Interviewer: The target is a DUF2634 domain-containing protein from Eubacteriales, possibly just one domain of it: TQQYEYPIYSFYYGVDWRDLIGQDEEYVRAEMKRMIQETLAADDRIEEVENFVFEFLGTVCTCTFDVESIFGVTREAVETDV

The starting binder is an antibody Fv: VH: EVKLVESGPELKKPGETVKISCKASGFTSNEGLMNWVKQAPGKGLKWMGWIGISTGKPTYADDFKGRFAFSLETSASTAYLQINNLKNEDTATYFCARNDDTSPGPDYWGQGTTLTVSS VL: DIVMTQAPATLSVTPGDRVSLSCRASQSISRYVYWYQQKSHESPRLLLKYATQLQSGIPSRFSGSGSGSDFTLTINSVEPEDVGMYYCQNTYGSRFTFGGGTKLEIK

What is the site like?

Designer: It is mostly helical, with the acidic Asp19, Glu25, Glu26, Glu31 and Glu38, the basic Arg29, Lys33 and Arg34, and the aromatic Tyr27. Gln23 and Asp24 lie in a loop. Binder residues carry a VH or VL label, target residues have none, and numbering is sequential along each chain. Every structure and binding verdict here comes from computation, not experiment.

Interviewer: The first variant combines VH W50R and G52H in CDR-H2. VH Trp50 rests against Asp24 and Tyr27, while VH Gly52 grazes Glu26. What happens?

Designer: It is predicted to bind worse than the starting design, and no reliable pose emerges. Losing a broad aromatic surface could hurt, as could crowding the glycine's position, but the swaps can't be separated.

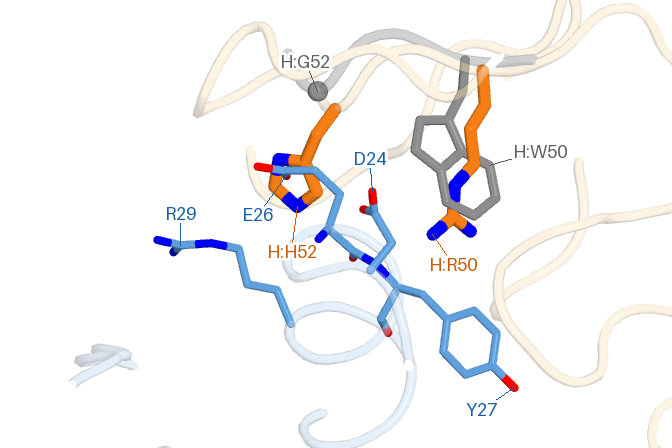
VH W50R and G52H laid onto the earlier pose near Asp24, Glu26, Tyr27 and Arg29, with old side chains gray, new ones orange and target residues blue. In every panel, a dashed line is a polar contact in that particular model; the text goes by what most predictions agree on, which may be fewer bonds.

Interviewer: What about VL S94D? This CDR-L3 serine hydrogen-bonds to Gln23 and the backbone of Asp24, and lies against Asp24.

Designer: The calculation disfavors it. The binding geometry is uncertain, though a carboxylate beside Asp24 would plausibly be repelled.

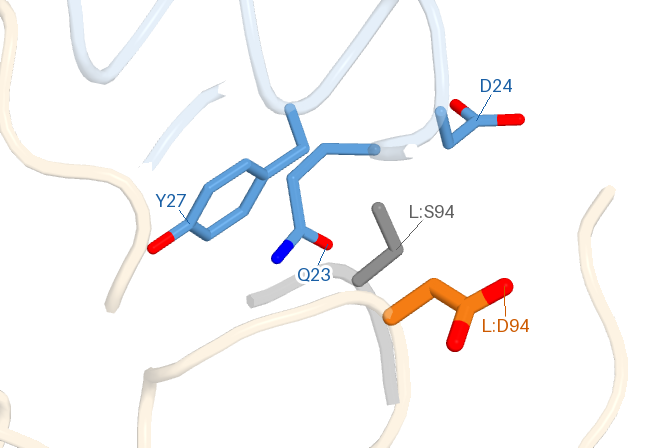
VL S94D with Gln23, Asp24 and Tyr27.

Interviewer: Take VH N99F with VL T91W. VH Asn99 in CDR-H3 only brushes Ala30, and VL Thr91 in CDR-L3 makes a backbone hydrogen bond to Tyr27.

Designer: The modelled interaction gets weaker, with no dependable placement. Either large ring might disturb the packing of these loops.

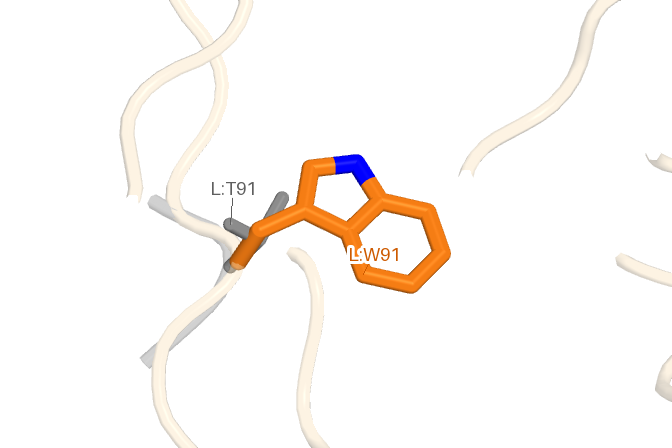
VL T91W laid onto the earlier pose, with no target residue near enough to draw.

Interviewer: And VL T91E alone, at that same threonine bonded to Tyr27?

Designer: It is inferior by the score, again without a trustworthy pose. Glutamate could keep a backbone bond, so I suspect its length, or its charge near Glu31.

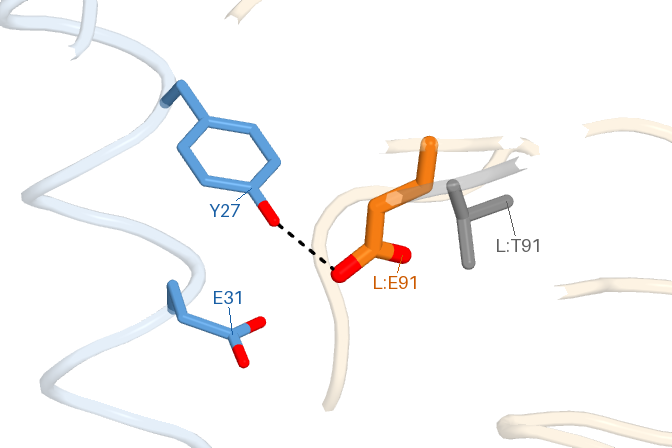
VL T91E with Tyr27 and Glu31.

Interviewer: Now VH E31D in CDR-H1 and VH S54Y in CDR-H2. Neither original residue has a steady contact with the target.

Designer: This variant is predicted to bind better, and it becomes the current lead. VH Asp31 forms a salt bridge with Lys33, VH Tyr54 packs against Arg29, and VH Thr55 gains contact with Glu25. Carboxylates suit lysine, and aromatic rings lie well along arginine, so either swap could contribute.

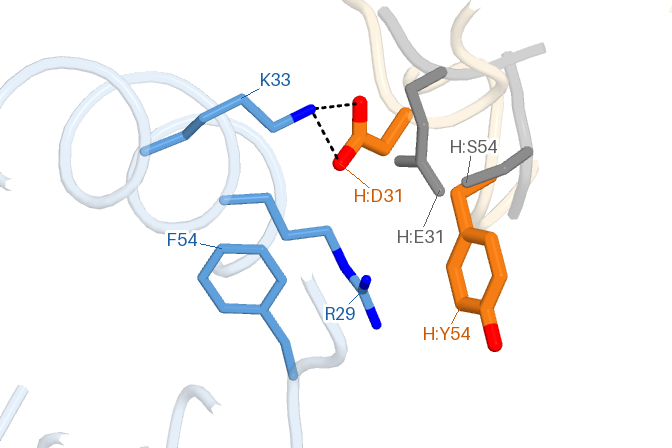
VH E31D and S54Y with the target's Arg29, Lys33 and Phe54.

Interviewer: With those carried forward, how do VL Y92L and F96L fare? In CDR-L3, VL Tyr92 lies against Asp19 and VL Phe96 against Tyr27.

Designer: Predicted binding is far worse, and the complex can't be placed with confidence. Leucine is hydrophobic but lacks a flat face, so at least one of these rings probably matters.

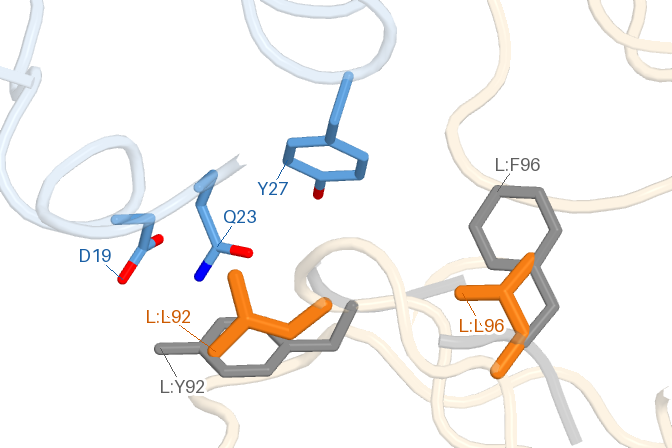
VL Y92L and F96L with Asp19, Gln23 and Tyr27.

Interviewer: Consider VH Y54F with VH D101Y. VH Tyr54 sits on Arg29, and in the current lead VH Asp101 of CDR-H3 only skims Lys33 and Gln37.

Designer: The pair is predicted to diminish binding. VH Phe54 still meets Arg29 and VH Tyr101 packs against Gln37, so the contacts don't explain the drop. A hydroxyl and a charge both go, and either might count.

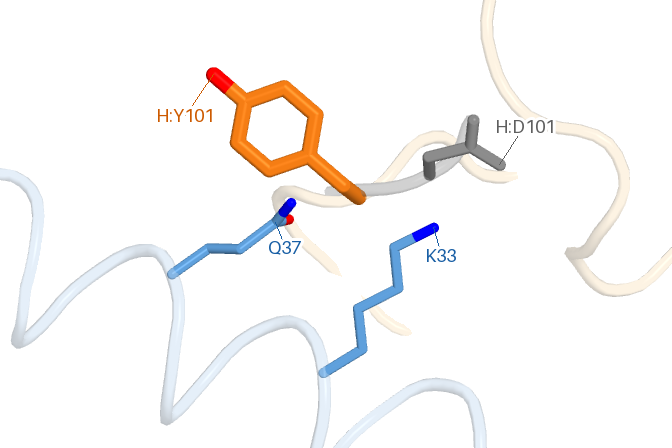
VH D101Y with Lys33 and Gln37.

Interviewer: What if that aspartate, lightly touching Lys33 and Gln37, is changed alone, with VH D101W?

Designer: That scores as inferior to the current lead and yields no convincing pose. Tryptophan may be too bulky for the loop as it stands.

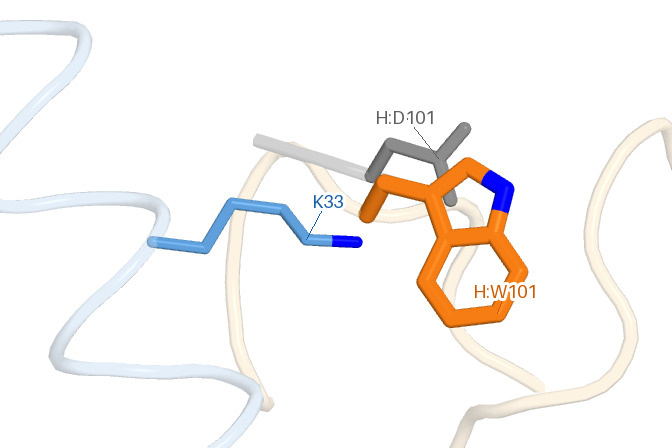
VH D101W with Lys33.

Interviewer: Next come VL Y50L and Y92W. VL Tyr50 in CDR-L2 hydrogen-bonds to Glu31 and Arg34 and leans on Arg34, while VL Tyr92 contacts Asp19.

Designer: Predicted binding is about the same, so the current lead stays. VL Leu50 keeps the Arg34 packing without the hydrogen bonds, and VL Trp92 just brushes Asp19, Gln23 and Tyr27. VL Gly93 and VL Ser94 lose backbone bonds to the target, while VH Asp31 gains a salt bridge with Arg29, which may offset the losses.

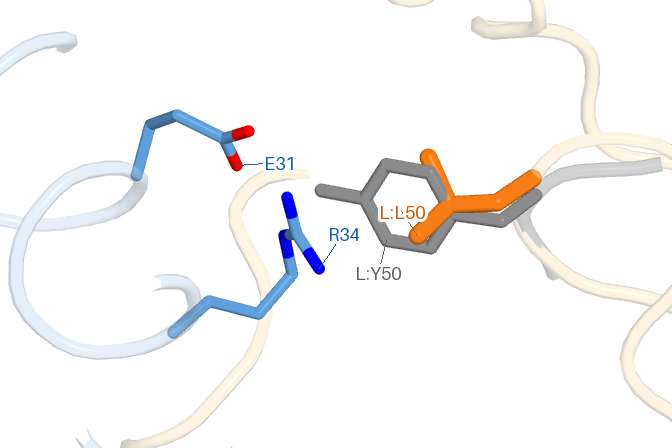
VL Y50L with Glu31 and Arg34.

Interviewer: How about VH Y54K with VH D101Y, replacing the ring on Arg29 and the aspartate near Lys33 and Gln37?

Designer: It is disfavored by the calculation, and its pose is unresolved. Lysine would put a positive charge beside Arg29, a plausible cost, though it isn't the only swap.

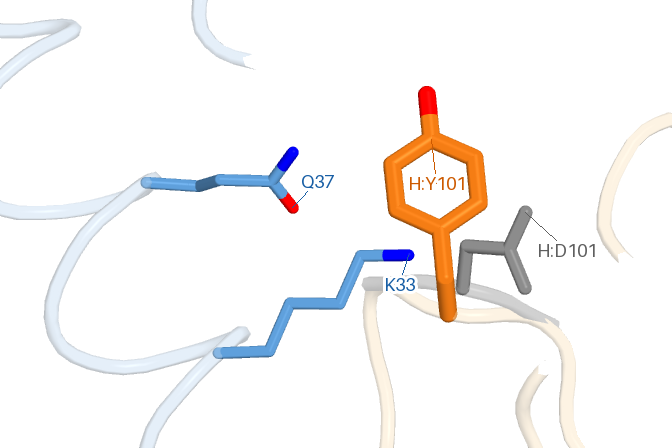
VH D101Y with Lys33 and Gln37.

Interviewer: Then VH Y54F with VL S94T? The tyrosine covers Arg29, and the serine bonds to Gln23 and the Asp24 backbone.

Designer: Here the modelled interaction gets weaker. VH Phe54 stays on Arg29 and VL Thr94 on Asp24, but the serine's hydrogen bonds vanish, as does the one from VH Thr59 to Asp24. Threonine's extra methyl may fit this loop poorly, although VH Y54F could share the blame.

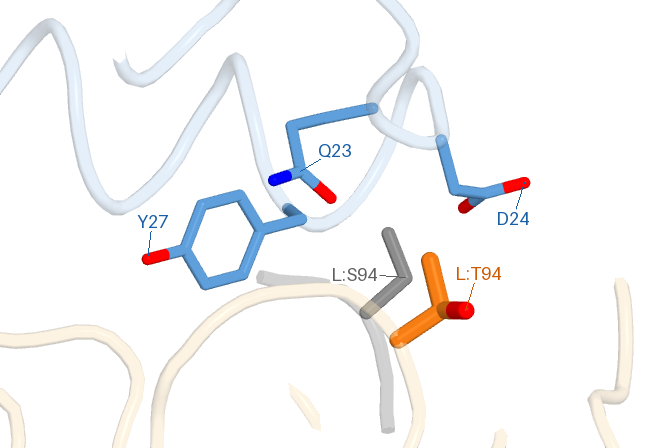
VL S94T with Gln23, Asp24 and Tyr27.

Interviewer: VH Lys57 in CDR-H2 lies against Glu26. What does VH K57I do?

Designer: It is predicted to bind worse, with no firm pose to inspect. A positive, flexible side chain presumably suits this acidic patch better than a branched hydrophobic one.

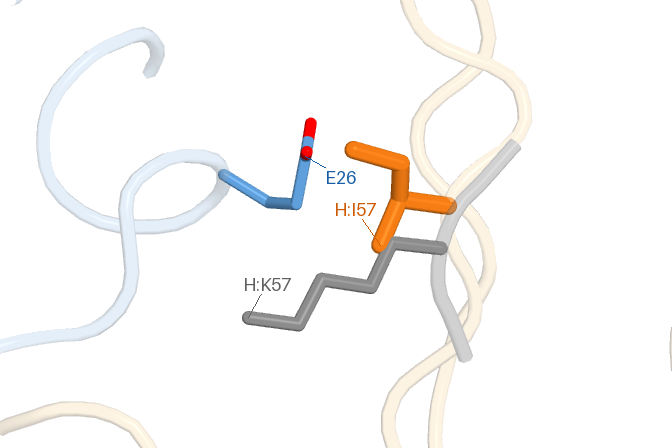
VH K57I with Glu26.

Interviewer: And VH G52S with VH T55S? The glycine is at the edge of Glu26, while the threonine hydrogen-bonds to Glu26 and packs against both it and Glu25.

Designer: The score ranks this variant inferior. Both serines hydrogen-bond to Glu26, and VH Ser52 packs against it too. However, VH Ser55 lacks the threonine's packing, and VH Thr59 loses its bond to Asp24. An added hydrogen bond apparently doesn't make up for the altered fit.

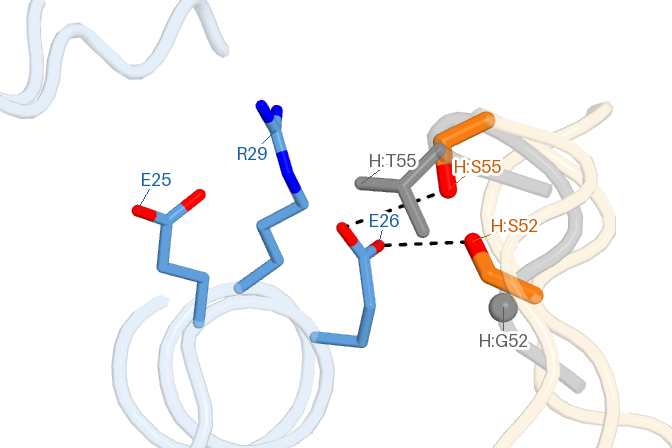
VH T55S and G52S with Glu25, Glu26 and Arg29.

Interviewer: What about VH G52Q alone, at the glycine that skims Glu26?

Designer: The modelled interaction gets much weaker, and no credible pose is found. Histidine, serine and glutamine here all appear in disfavored variants, suggesting that the loop needs glycine's small size or backbone freedom.

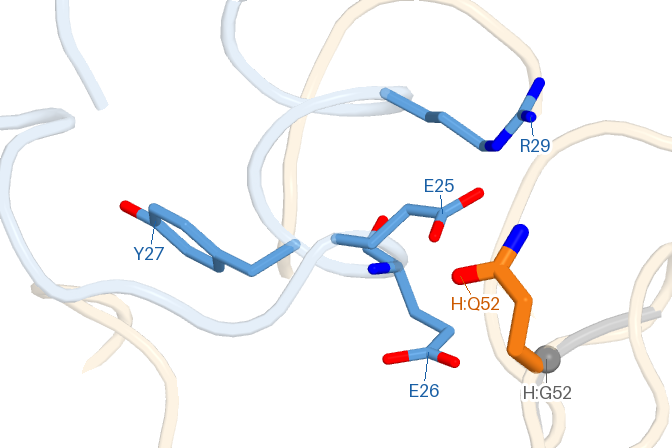
VH G52Q laid onto the earlier pose near Glu25, Glu26, Tyr27 and Arg29.

Interviewer: In CDR-H3, VH Pro104 packs against Tyr27 and Glu31. How does VH P104A come out?

Designer: It is predicted to boost binding and joins the current lead. VH Ala104 sits against Ala30 and Glu31. Elsewhere, VH Leu33 reaches Ala30, VH Asp101 packs against Lys33, and VL Ser94 gains a hydrogen bond to Asp24. Removing the rigid ring may let the loop settle more closely on the helix.

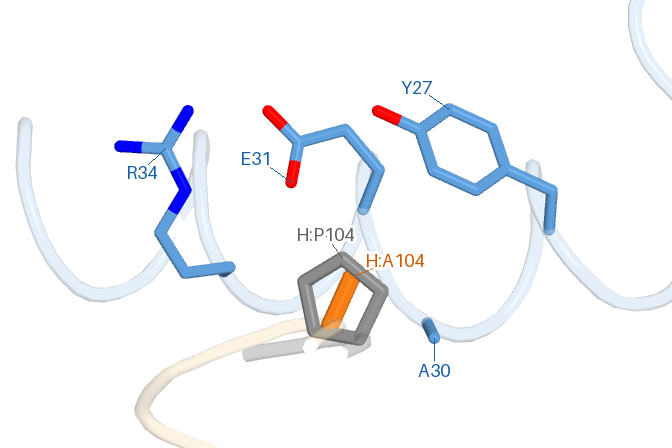
VH P104A with Tyr27, Ala30, Glu31 and Arg34.

Interviewer: From there, take VH D100G with VH D101Y. VH Asp100 has no steady target contact, while VH Asp101 now packs against Lys33 and forms a salt bridge with it.

Designer: The calculation favors the pair, making this the current lead. VH Gly100 has no steady contact either, and VH Tyr101 only grazes Arg34 and Gln37. Elsewhere, VH Gly32 gains a backbone bond to Glu26, VH Leu33 shifts from Ala30 to Tyr27, and VH Trp50 meets Asp24, while VH Thr55 and VH Lys57 lose packing on Glu26.

The gain may come from a reseated interface. VH D101Y also appears in disfavored variants, so perhaps it needs a flexible neighbor, but no variant isolates either swap.

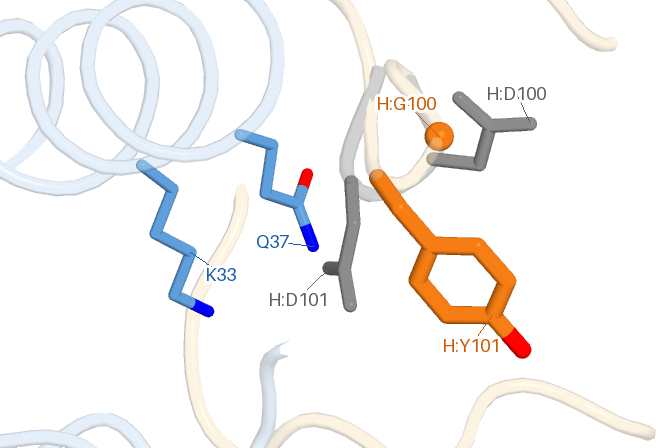
VH D101Y and D100G with Lys33 and Gln37.

Interviewer: What of VH D31Y with VL Y32N? VH Asp31 is near the like-charged Glu26, lies against Arg29, and forms salt bridges with Arg29 and Lys33. VL Tyr32 in CDR-L1 packs against and hydrogen-bonds to Asp19 and Glu31.

Designer: This is predicted to bind far worse, and the pose shifts. VH Tyr31 touches Arg29 without any salt bridge, and VL Asn32 hardly reaches Tyr27 and Glu31. CDR-H2 also loses contacts with Glu26 and Arg29. Weakening anchors on both chains at once probably explains so large a drop.

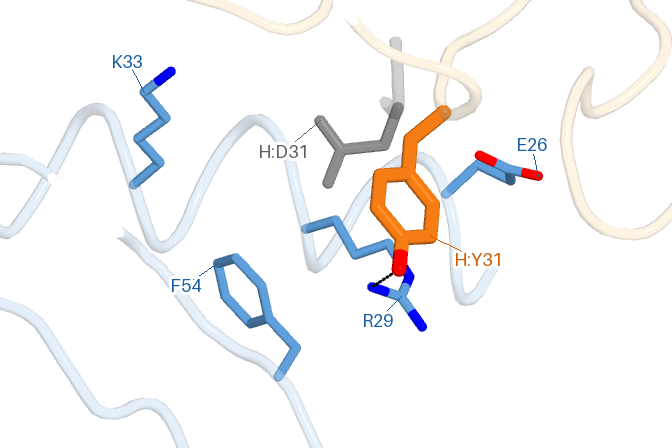
VH D31Y with the target's Glu26, Arg29, Lys33 and Phe54.

Interviewer: And VH D31E with VH Y101F? The aspartate bridges Arg29 and Lys33, and the tyrosine lightly touches Arg34 and Gln37.

Designer: It is strongly disfavored by the calculation. VH Glu31 keeps the Lys33 salt bridge and packs against Arg29 and the target's Phe54, but no longer forms a bridge with Arg29. VH Phe101 just brushes Gln37. VH Gly32 loses its bond to Glu26, and VH Thr55 moves its packing from Glu25 to Glu26. The longer acid may push CDR-H1 out of place, though the lost hydroxyl could also matter.

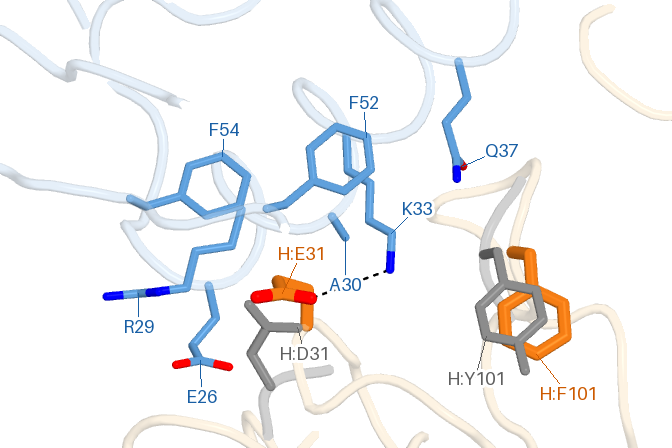
VH D31E and Y101F with the target's Glu26, Arg29, Ala30, Lys33, Gln37, Phe52 and Phe54.

Interviewer: Which design comes out best overall?

Designer: The one carrying VH E31D, S54Y, D100G, D101Y and P104A, with VL unchanged. It is predicted to bind far better than the start, with moderate confidence in the modelled interface. Its sequences are: VH: EVKLVESGPELKKPGETVKISCKASGFTSNDGLMNWVKQAPGKGLKWMGWIGIYTGKPTYADDFKGRFAFSLETSASTAYLQINNLKNEDTATYFCARNGYTSAGPDYWGQGTTLTVSS VL: DIVMTQAPATLSVTPGDRVSLSCRASQSISRYVYWYQQKSHESPRLLLKYATQLQSGIPSRFSGSGSGSDFTLTINSVEPEDVGMYYCQNTYGSRFTFGGGTKLEIK

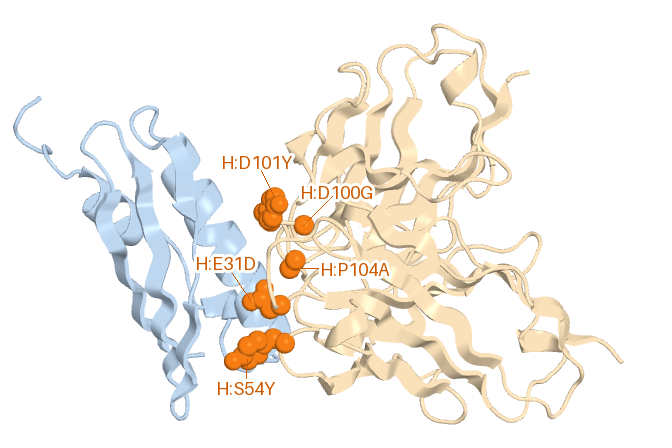
The whole final complex, with the target pale blue, the binder pale orange and side chains that differ from the start as orange spheres.

Interviewer: So what does this target want from a binder?

Designer: The predictions favor a short acid at VH 31, between Arg29 and Lys33, and tyrosine at VH 54 against Arg29. Around Glu26, they favor backbone hydrogen bonds from CDR-H1 and CDR-H2, with VH Trp50, VH Gly52, VH Thr55 and VH Lys57 retained. In CDR-H3 they favor alanine at VH 104, against Tyr27, Ala30 and Glu31, and VH Tyr101 together with VH Gly100.

On the other chain, the modelled interface uses VL Tyr32 at Asp19 and Glu31, VL Phe96 at Tyr27, and the small, neutral VL Ser94 at Gln23. VL Tyr50 at Arg34 looks more tolerant of change.

The predictions argue against enlarging VH Gly52, putting acids at VL 91 or 94, and replacing both CDR-L3 rings with leucine. Many of these preferences rest on paired swaps, so they are firmer for the combinations than for any single residue.